Nanobody design against an archaeal methyltransferase-like protein 5

A tryptophan on a β-strand was the most distinctive residue of this site, a stretch of strands and neighbouring helices on methyltransferase-like protein 5 from a Euryarchaeota archaeon. The binder was a 124-residue nanobody, numbered sequentially along its chain. Nothing here was measured: all structures and outcomes were predicted.

Target sequence: MVDLGSGTGRLAIAAALLGADVTGYEIDSEAISISEKYSSQNNLDIKWINAAVEGIDTEFDTVIMNPPFGSQRPGADKIFLEKAMEIATNVWTIHLSETRKFIEKIIEKNNFHVIELYEFEYPLKNSMPFHSKKVSVENAILYHIASLPK

Starting nanobody: QVQLQESGGGLVQTGGSLRLSCKASGRTFSIAPMAWSRQAPGKQREFVASILWSGGTTYYSGSVKGRFTVSRDNAKETVYLQMNDLKPEDSAVYYCAAYLRSSSFFDRGPKYYWGRGTQVTVSS

Folding the sequences together gives this model.
Amino acid sequence: MVDLGSGTGRLAIAAALLGADVTGYEIDSEAISISEKYSSQNNLDIKWINAAVEGIDTEFDTVIMNPPFGSQRPGADKIFLEKAMEIATNVWTIHLSETRKFIEKIIEKNNFHVIELYEFEYPLKNSMPFHSKKVSVENAILYHIASLPK
Amino acid sequence: QVQLQESGGGLVQTGGSLRLSCKASGRTFSIAPMAWSRQAPGKQREFVASILWSGGTTYYSGSVKGRFTVSRDNAKETVYLQMNDLKPEDSAVYYCAAYLRSSSFFDRGPKYYWGRGTQVTVSS
Repeated sequence: MVDLGSGTGRLAIAAALLGADVTGYEIDSEAISISEKYSSQNNLDIKWINAAVEGIDTEFDTVIMNPPFGSQRPGADKIFLEKAMEIATNVWTIHLSETRKFIEKIIEKNNFHVIELYEFEYPLKNSMPFHSKKVSVENAILYHIASLPK
Repeated sequence: QVQLQESGGGLVQTGGSLRLSCKASGRTFSIAPMAWSRQAPGKQREFVASILWSGGTTYYSGSVKGRFTVSRDNAKETVYLQMNDLKPEDSAVYYCAAYLRSSSFFDRGPKYYWGRGTQVTVSS
């Protein structure tokens, strides 16, 4: 199992606590340091790799990811999703609901199909400094996608 | 374990209609996503349609969109594929599939359970 764009390791660590053998890829070396600290504190033997996802040529059984949303990094959804479908046959990924048609088109073009779909509210961390306690939310979709066996 | 049995295949003229059925048995049908695939001679198996366990969300390949409809009846443990406006290129063995999680949450990803298939032949 691999976590693409693992960040501070939340998704990878959760997967490892449930018994998965996890590798995390992250380009930000400070995020990797935080991930290493958390995995050590939980006695987890997670392999952390400080690299961009574009260069990955190793195959995995499963990709898990919460990539940067396209509104935050243009083209990120496509880059991460296409890499995931290249290196694995089973993918769990989070994207904004507003991108659904675009995401589903990429999935179809790569001969993957949607197994399960879960809609949820994703809280935005960058709340305004105003005194409002309102949390800005986005509607997001957790996709479970897979390729058909040949 | 899930067992799948397709039916409703046969010979039909171009522009005709068929309805495929897939009877599923097993503990997990009501929570399992269901799919249809097809394989023509000398070609790879291709995705046709799927329906999520809730019955509200469906997906179609571009080649069948607007002509085929997938549905499910959870009480009968059956998934259907209504095929309208059939074309010779729709001729294939059609397979029903159920997607089930492995016994471990993170073990090797999903397992597909396939039916034996049913032949659809569309004549000119």

At the start, the nanobody's Y59 in CDR2 hydrogen-bonded to target R100 and E104. In CDR3, Y99 lay against target I115 and H144, and F106 against target M1, A15, L18 and A20. Each design was compared with the reference, the best design up to that point.

1. S104→R, in CDR3, had a positive predicted binding outlook and became the reference. Neither serine nor arginine held a steady contact with the target. Nearby, binder F106 gained backbone hydrogen bonds to target N90 and W92 and leaned on the tryptophan, so the benefit may have come indirectly, through the shape of the loop.

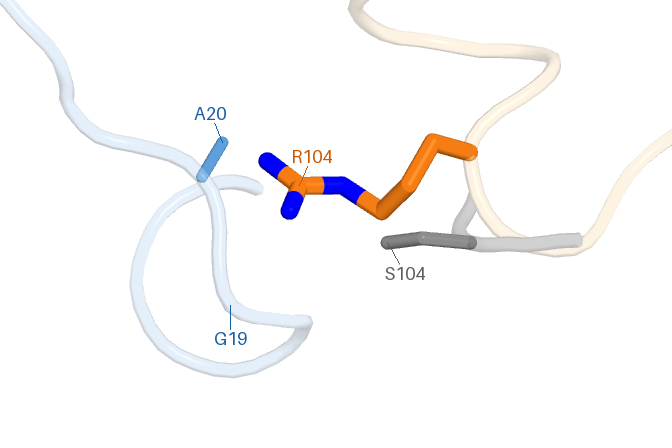
S104→R near target G19 and A20, with the old side chain gray, the new one orange and target residues blue. Throughout, dashed lines are the polar contacts of just the one model drawn; the discussion ignores those that don't recur across predictions.

2. P33→S in CDR1 with D107→T in CDR3 was flagged for a large predicted affinity gain and became the reference. Proline had rested against target I115, whereas serine hydrogen-bonded to its backbone, which proline has no donor to do. T107 only grazed target M1 and A20, giving up the aspartate's backbone bond to target T62. The new bond at 33 was a plausible cause, but neither substitution was tested alone.

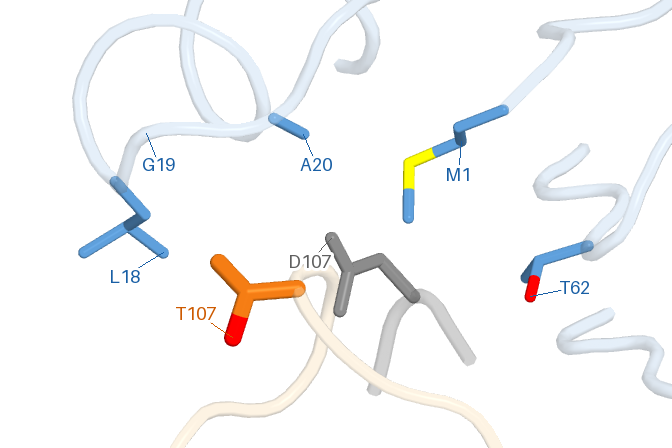
D107→T beside target M1, L18, A20 and T62.

3. As far as binding the target went, T107→G with R108→S in CDR3 was predicted to be neutral, and the reference stayed. Old and new residues alike only brushed the target, around M1 and N90, so trimming these side chains apparently cost little.

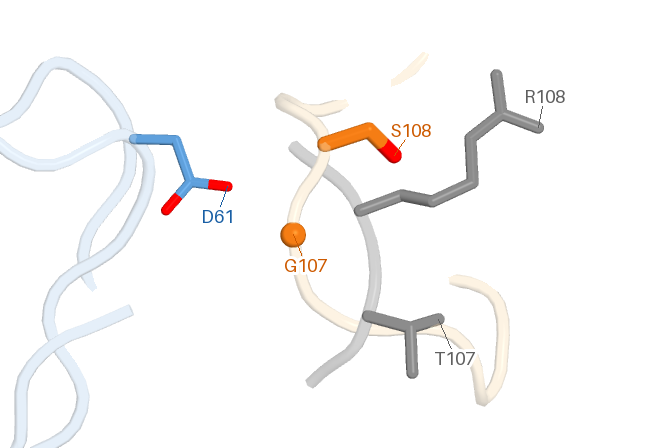
T107→G and R108→S near target D61, with the old binder laid onto the new pose.

4. F29→S in CDR1, with T107→G, R108→S and Y112→A in CDR3, had a favorable computed outlook and became the reference. S108 now made a backbone hydrogen bond to target N90, while G107 remained peripheral. Position 29 had no steady contact before or after, and A112 lost the tyrosine's contact with target P149. Comparison with design 3 pointed to the substitutions at 29 or 112, perhaps acting with the other pair, though their own contacts did not explain the gain.

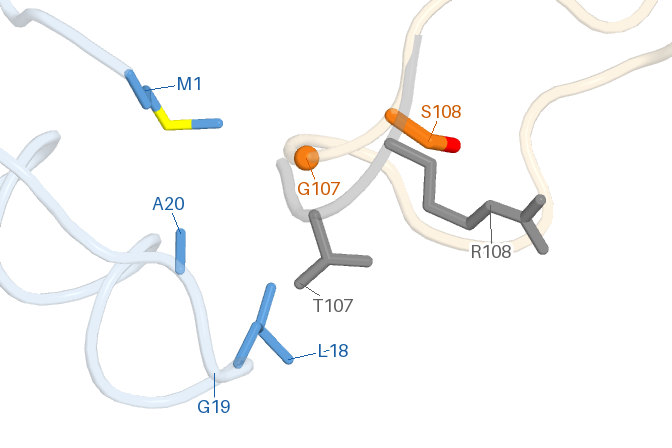
T107→G and R108→S near target M1, L18, G19 and A20.

5. S54→D in CDR2 with F105→P in CDR3 brought a predicted affinity gain and was carried forward as the reference. Position 54 stayed clear of the target. Phenylalanine had touched target Y118, but proline settled against target W92 and L142, and binder G107 gained a backbone hydrogen bond to W92. Proline restricts the backbone and may have steadied the loop on this hydrophobic patch, although its effect was not isolated.

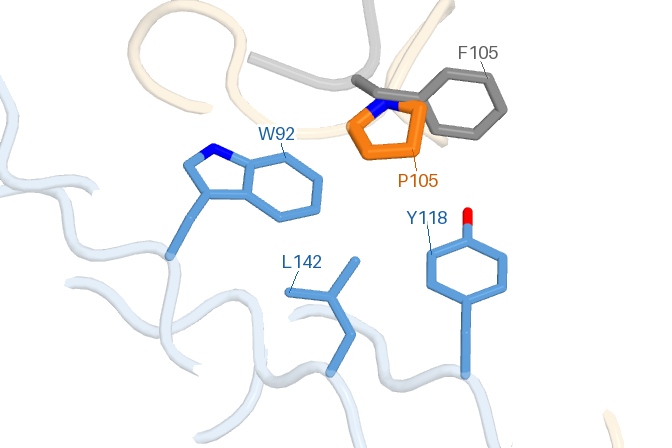
F105→P with target W92, Y118 and L142.

6. For binding, S102→I with P105→E in CDR3 was predicted to be detrimental and was dropped. Serine had hydrogen-bonded to target E116 and H144; isoleucine, lacking a hydroxyl, kept only the contact with target W92. Glutamate lost proline's hold on target W92 and L142. Each new side chain seemed mismatched, one nonpolar among polar partners and the other charged beside a hydrophobic surface.

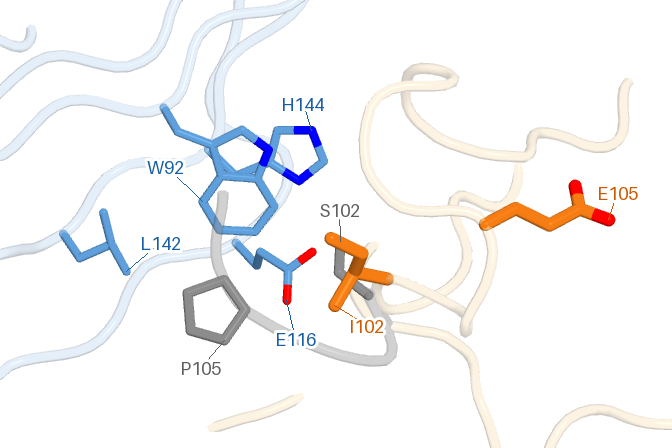
S102→I and P105→E with target W92, E116, L142 and H144.

7. The modelled outlook for S102→G with F106→Y in CDR3 was negative, so the reference stood. Glycine kept the backbone bond to target E116 but lost the serine's side-chain bonds. F106 had occupied a pocket formed by target L11, I64, W92, I94 and L142, whereas tyrosine lay outside it, against target L18, G19 and A20. Its hydroxyl was probably hard to bury in so nonpolar a space.

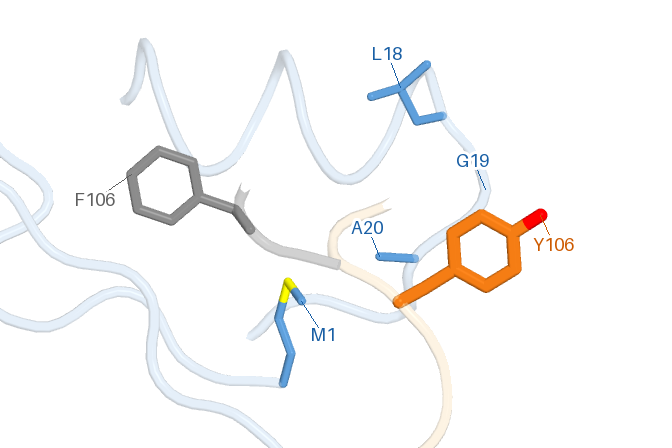
F106→Y near target M1, L18, G19 and A20, with the old binder laid onto the new pose.

8. T57→D in CDR2, with Y99→F, F106→V and G109→Q in CDR3, was flagged for a predicted affinity loss and set aside. Two positions that had scarcely met the target gained partners: D57 formed a salt bridge with target R100, and Q109 hydrogen-bonded to target T62. However, F99 lost the tyrosine's hydrogen bond to target H113, and valine reached only target I64 in the pocket. The new polar contacts apparently could not offset these losses.

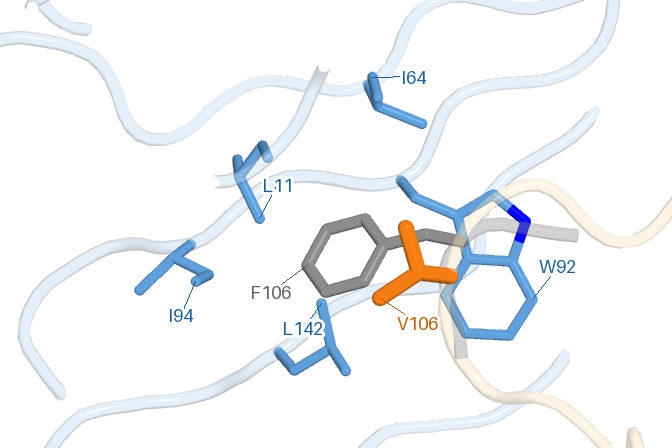
F106→V with target L11, I64, W92, I94 and L142.

9. S33→V, Y59→R, L100→I and F106→G, spanning all three CDRs, were predicted to be strongly detrimental to binding and were discarded. The pose shifted. Valine touched target I115 without serine's hydrogen bond. Arginine traded the tyrosine's bonds to target R100 and E104 for contacts with target E108, N111 and H113 and a bond to the backbone of target F112. Position 100 lost a marginal contact with target E116, and glycine left the pocket unfilled. With several anchors removed together, no single one could be blamed.

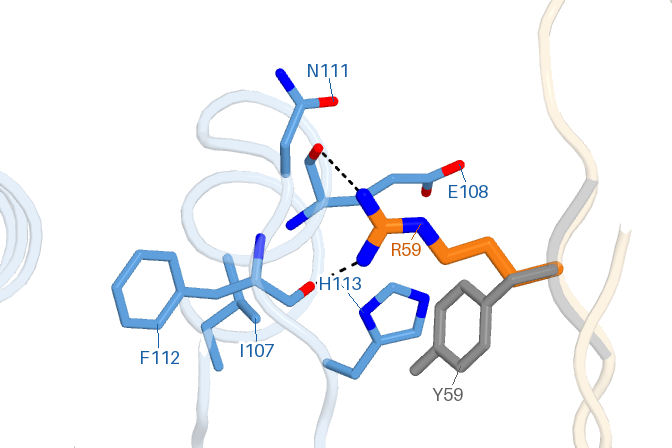
Y59→R near target E108, N111, F112 and H113, with the old binder laid onto the new pose.

10. A35→Y in CDR1 with P110→T in CDR3 had an unfavorable predicted outlook and was not kept. Alanine had just reached target H113, while tyrosine lay against target L148. Proline had nestled among target I115, H144 and A146, but threonine only skimmed H144. The pose moved and binder S33 lost its bond to target I115, perhaps through added bulk at 35, the missing proline ring, or both.

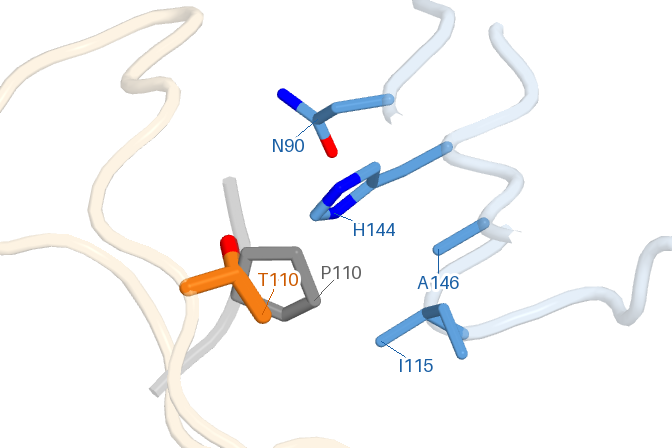
P110→T with target N90, I115, H144 and A146.

11. G107→L alone was flagged for a computed affinity loss, and the reference held. Glycine had made backbone hydrogen bonds to target N90 and W92. Leucine lost these and contacted target L18 and A20 instead, while binder S102 lost its bond to target H144. In this version of CDR3, a side chain at 107 seemed to keep the backbone from lying close to the target strand.

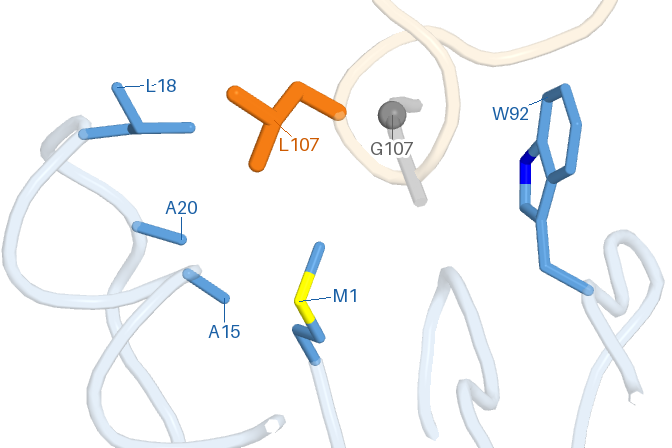
G107→L near target A15, L18, A20 and W92.

12. As for binding, L52→M in CDR2 with F106→L in CDR3 was expected to be detrimental and was dropped. Methionine exchanged the contact with target L117 for V114, I115 and E116. L106 still met target L11, I64 and W92 but fell short of I94 and L142. Hydrophobicity alone seemed insufficient without phenylalanine's reach, though the methionine may also have contributed.

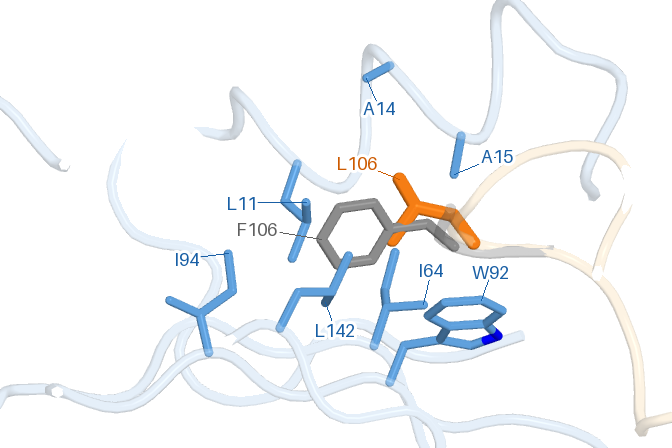
F106→L with target L11, I64, W92, I94 and L142.

13. The predicted outlook for Y99→N with G107→Q in CDR3 was strongly negative, leaving the reference unchanged. Asparagine retained contact with target I115 but lost the tyrosine's ring contact and hydrogen bond with target H113. Glutamine bonded to the backbone of target L18 in place of glycine's bonds to target N90 and W92. Binder S102 also lost contacts, suggesting a wider disturbance of the loop.

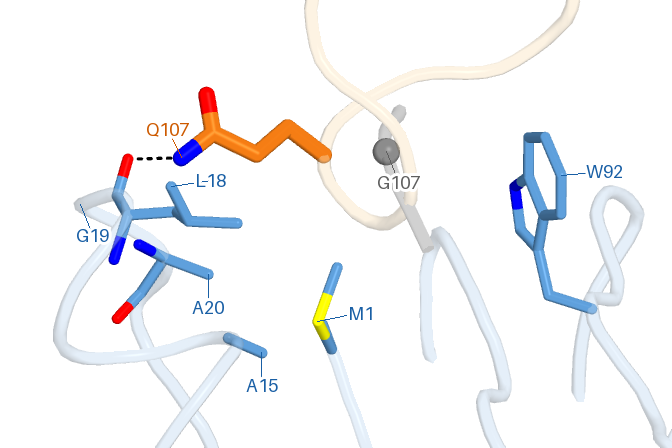
G107→Q near target L18, G19, A20 and W92.

14. S108→Q with G109→H in CDR3 drew a flag for a large predicted affinity loss and was discarded. Q108 lost serine's backbone bond to target N90. Histidine engaged far more than glycine had, bonding to the backbone of target T89 and S147, yet binder S102 lost its bond to target H144 and F106 no longer reached target L142. The larger residues may have pulled the loop out of its seat.

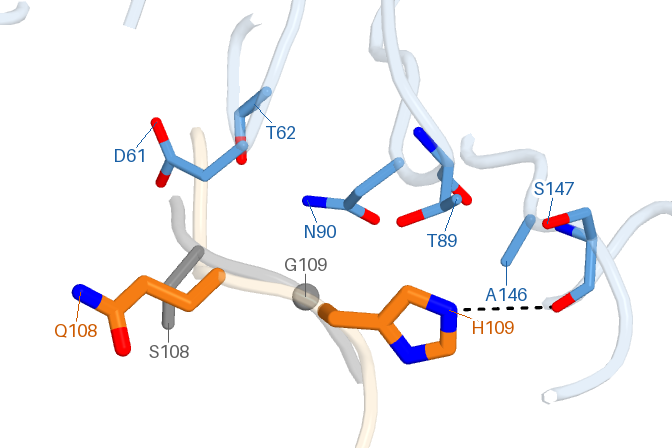
G109→H and S108→Q with target T62, T89, N90, A146 and S147.

15. For binding the target, Y99→F with G107→T in CDR3 was computed to be detrimental and was not kept. Phenylalanine preserved the ring contacts with target H113 and I115 but could not hydrogen-bond to H113. Threonine lost glycine's backbone bonds and held no steady contact. It had been about as good as glycine in design 3, so the preference for glycine probably depended on the later arrangement of the loop.

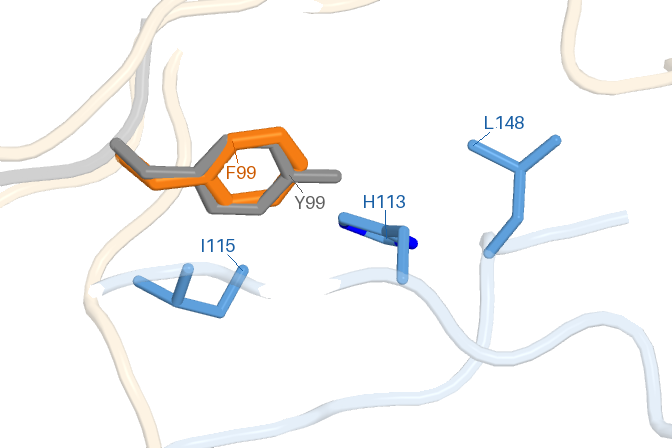
Y99→F with target H113, I115 and L148.

The best overall was design 5, carrying F29→S, P33→S, S54→D, S104→R, F105→P, D107→G, R108→S and Y112→A. It was predicted to bind far better than the start, with a confidently modelled interface.

Final nanobody: QVQLQESGGGLVQTGGSLRLSCKASGRTSSIASMAWSRQAPGKQREFVASILWDGGTTYYSGSVKGRFTVSRDNAKETVYLQMNDLKPEDSAVYYCAAYLRSSRPFGSGPKAYWGRGTQVTVSS

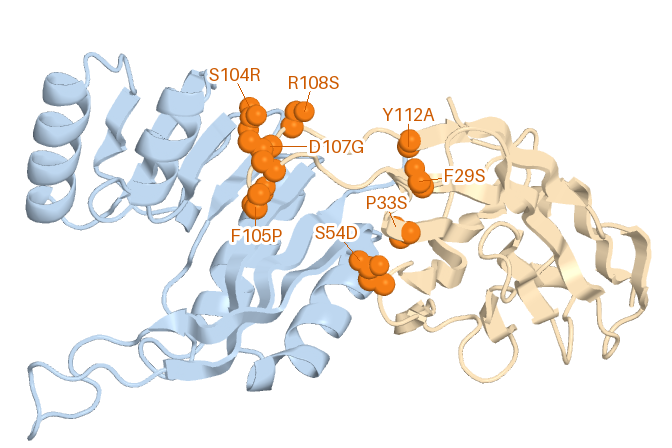
The final complex, with the target pale blue, the binder pale orange and side chains differing from the start as orange spheres.

The predictions favored a binder whose CDR3 fitted closely around target W92. Phenylalanine at binder position 106 filled the pocket of target L11, I64, W92, I94 and L142, with compact prolines at 105 and 110 against neighbouring surfaces. Small residues suited 107 to 109, where G107 bonded through its backbone to target N90 and W92, and S108 to N90. Hydroxyl side chains supplied the main polar anchors: binder S33 to the backbone of target I115, Y59 to target R100 and E104, Y99 to target H113, and S102 to target E116 and H144.

The predictions disfavored designs with a smaller or more polar residue at 106, a negative charge at 105, added bulk at 107 to 109, or the loss of those hydroxyls. Only G107→L was isolated among these, so the other preferences remained inferences from combined substitutions. New contacts at the rim did not appear to repay a disturbed fit at the centre.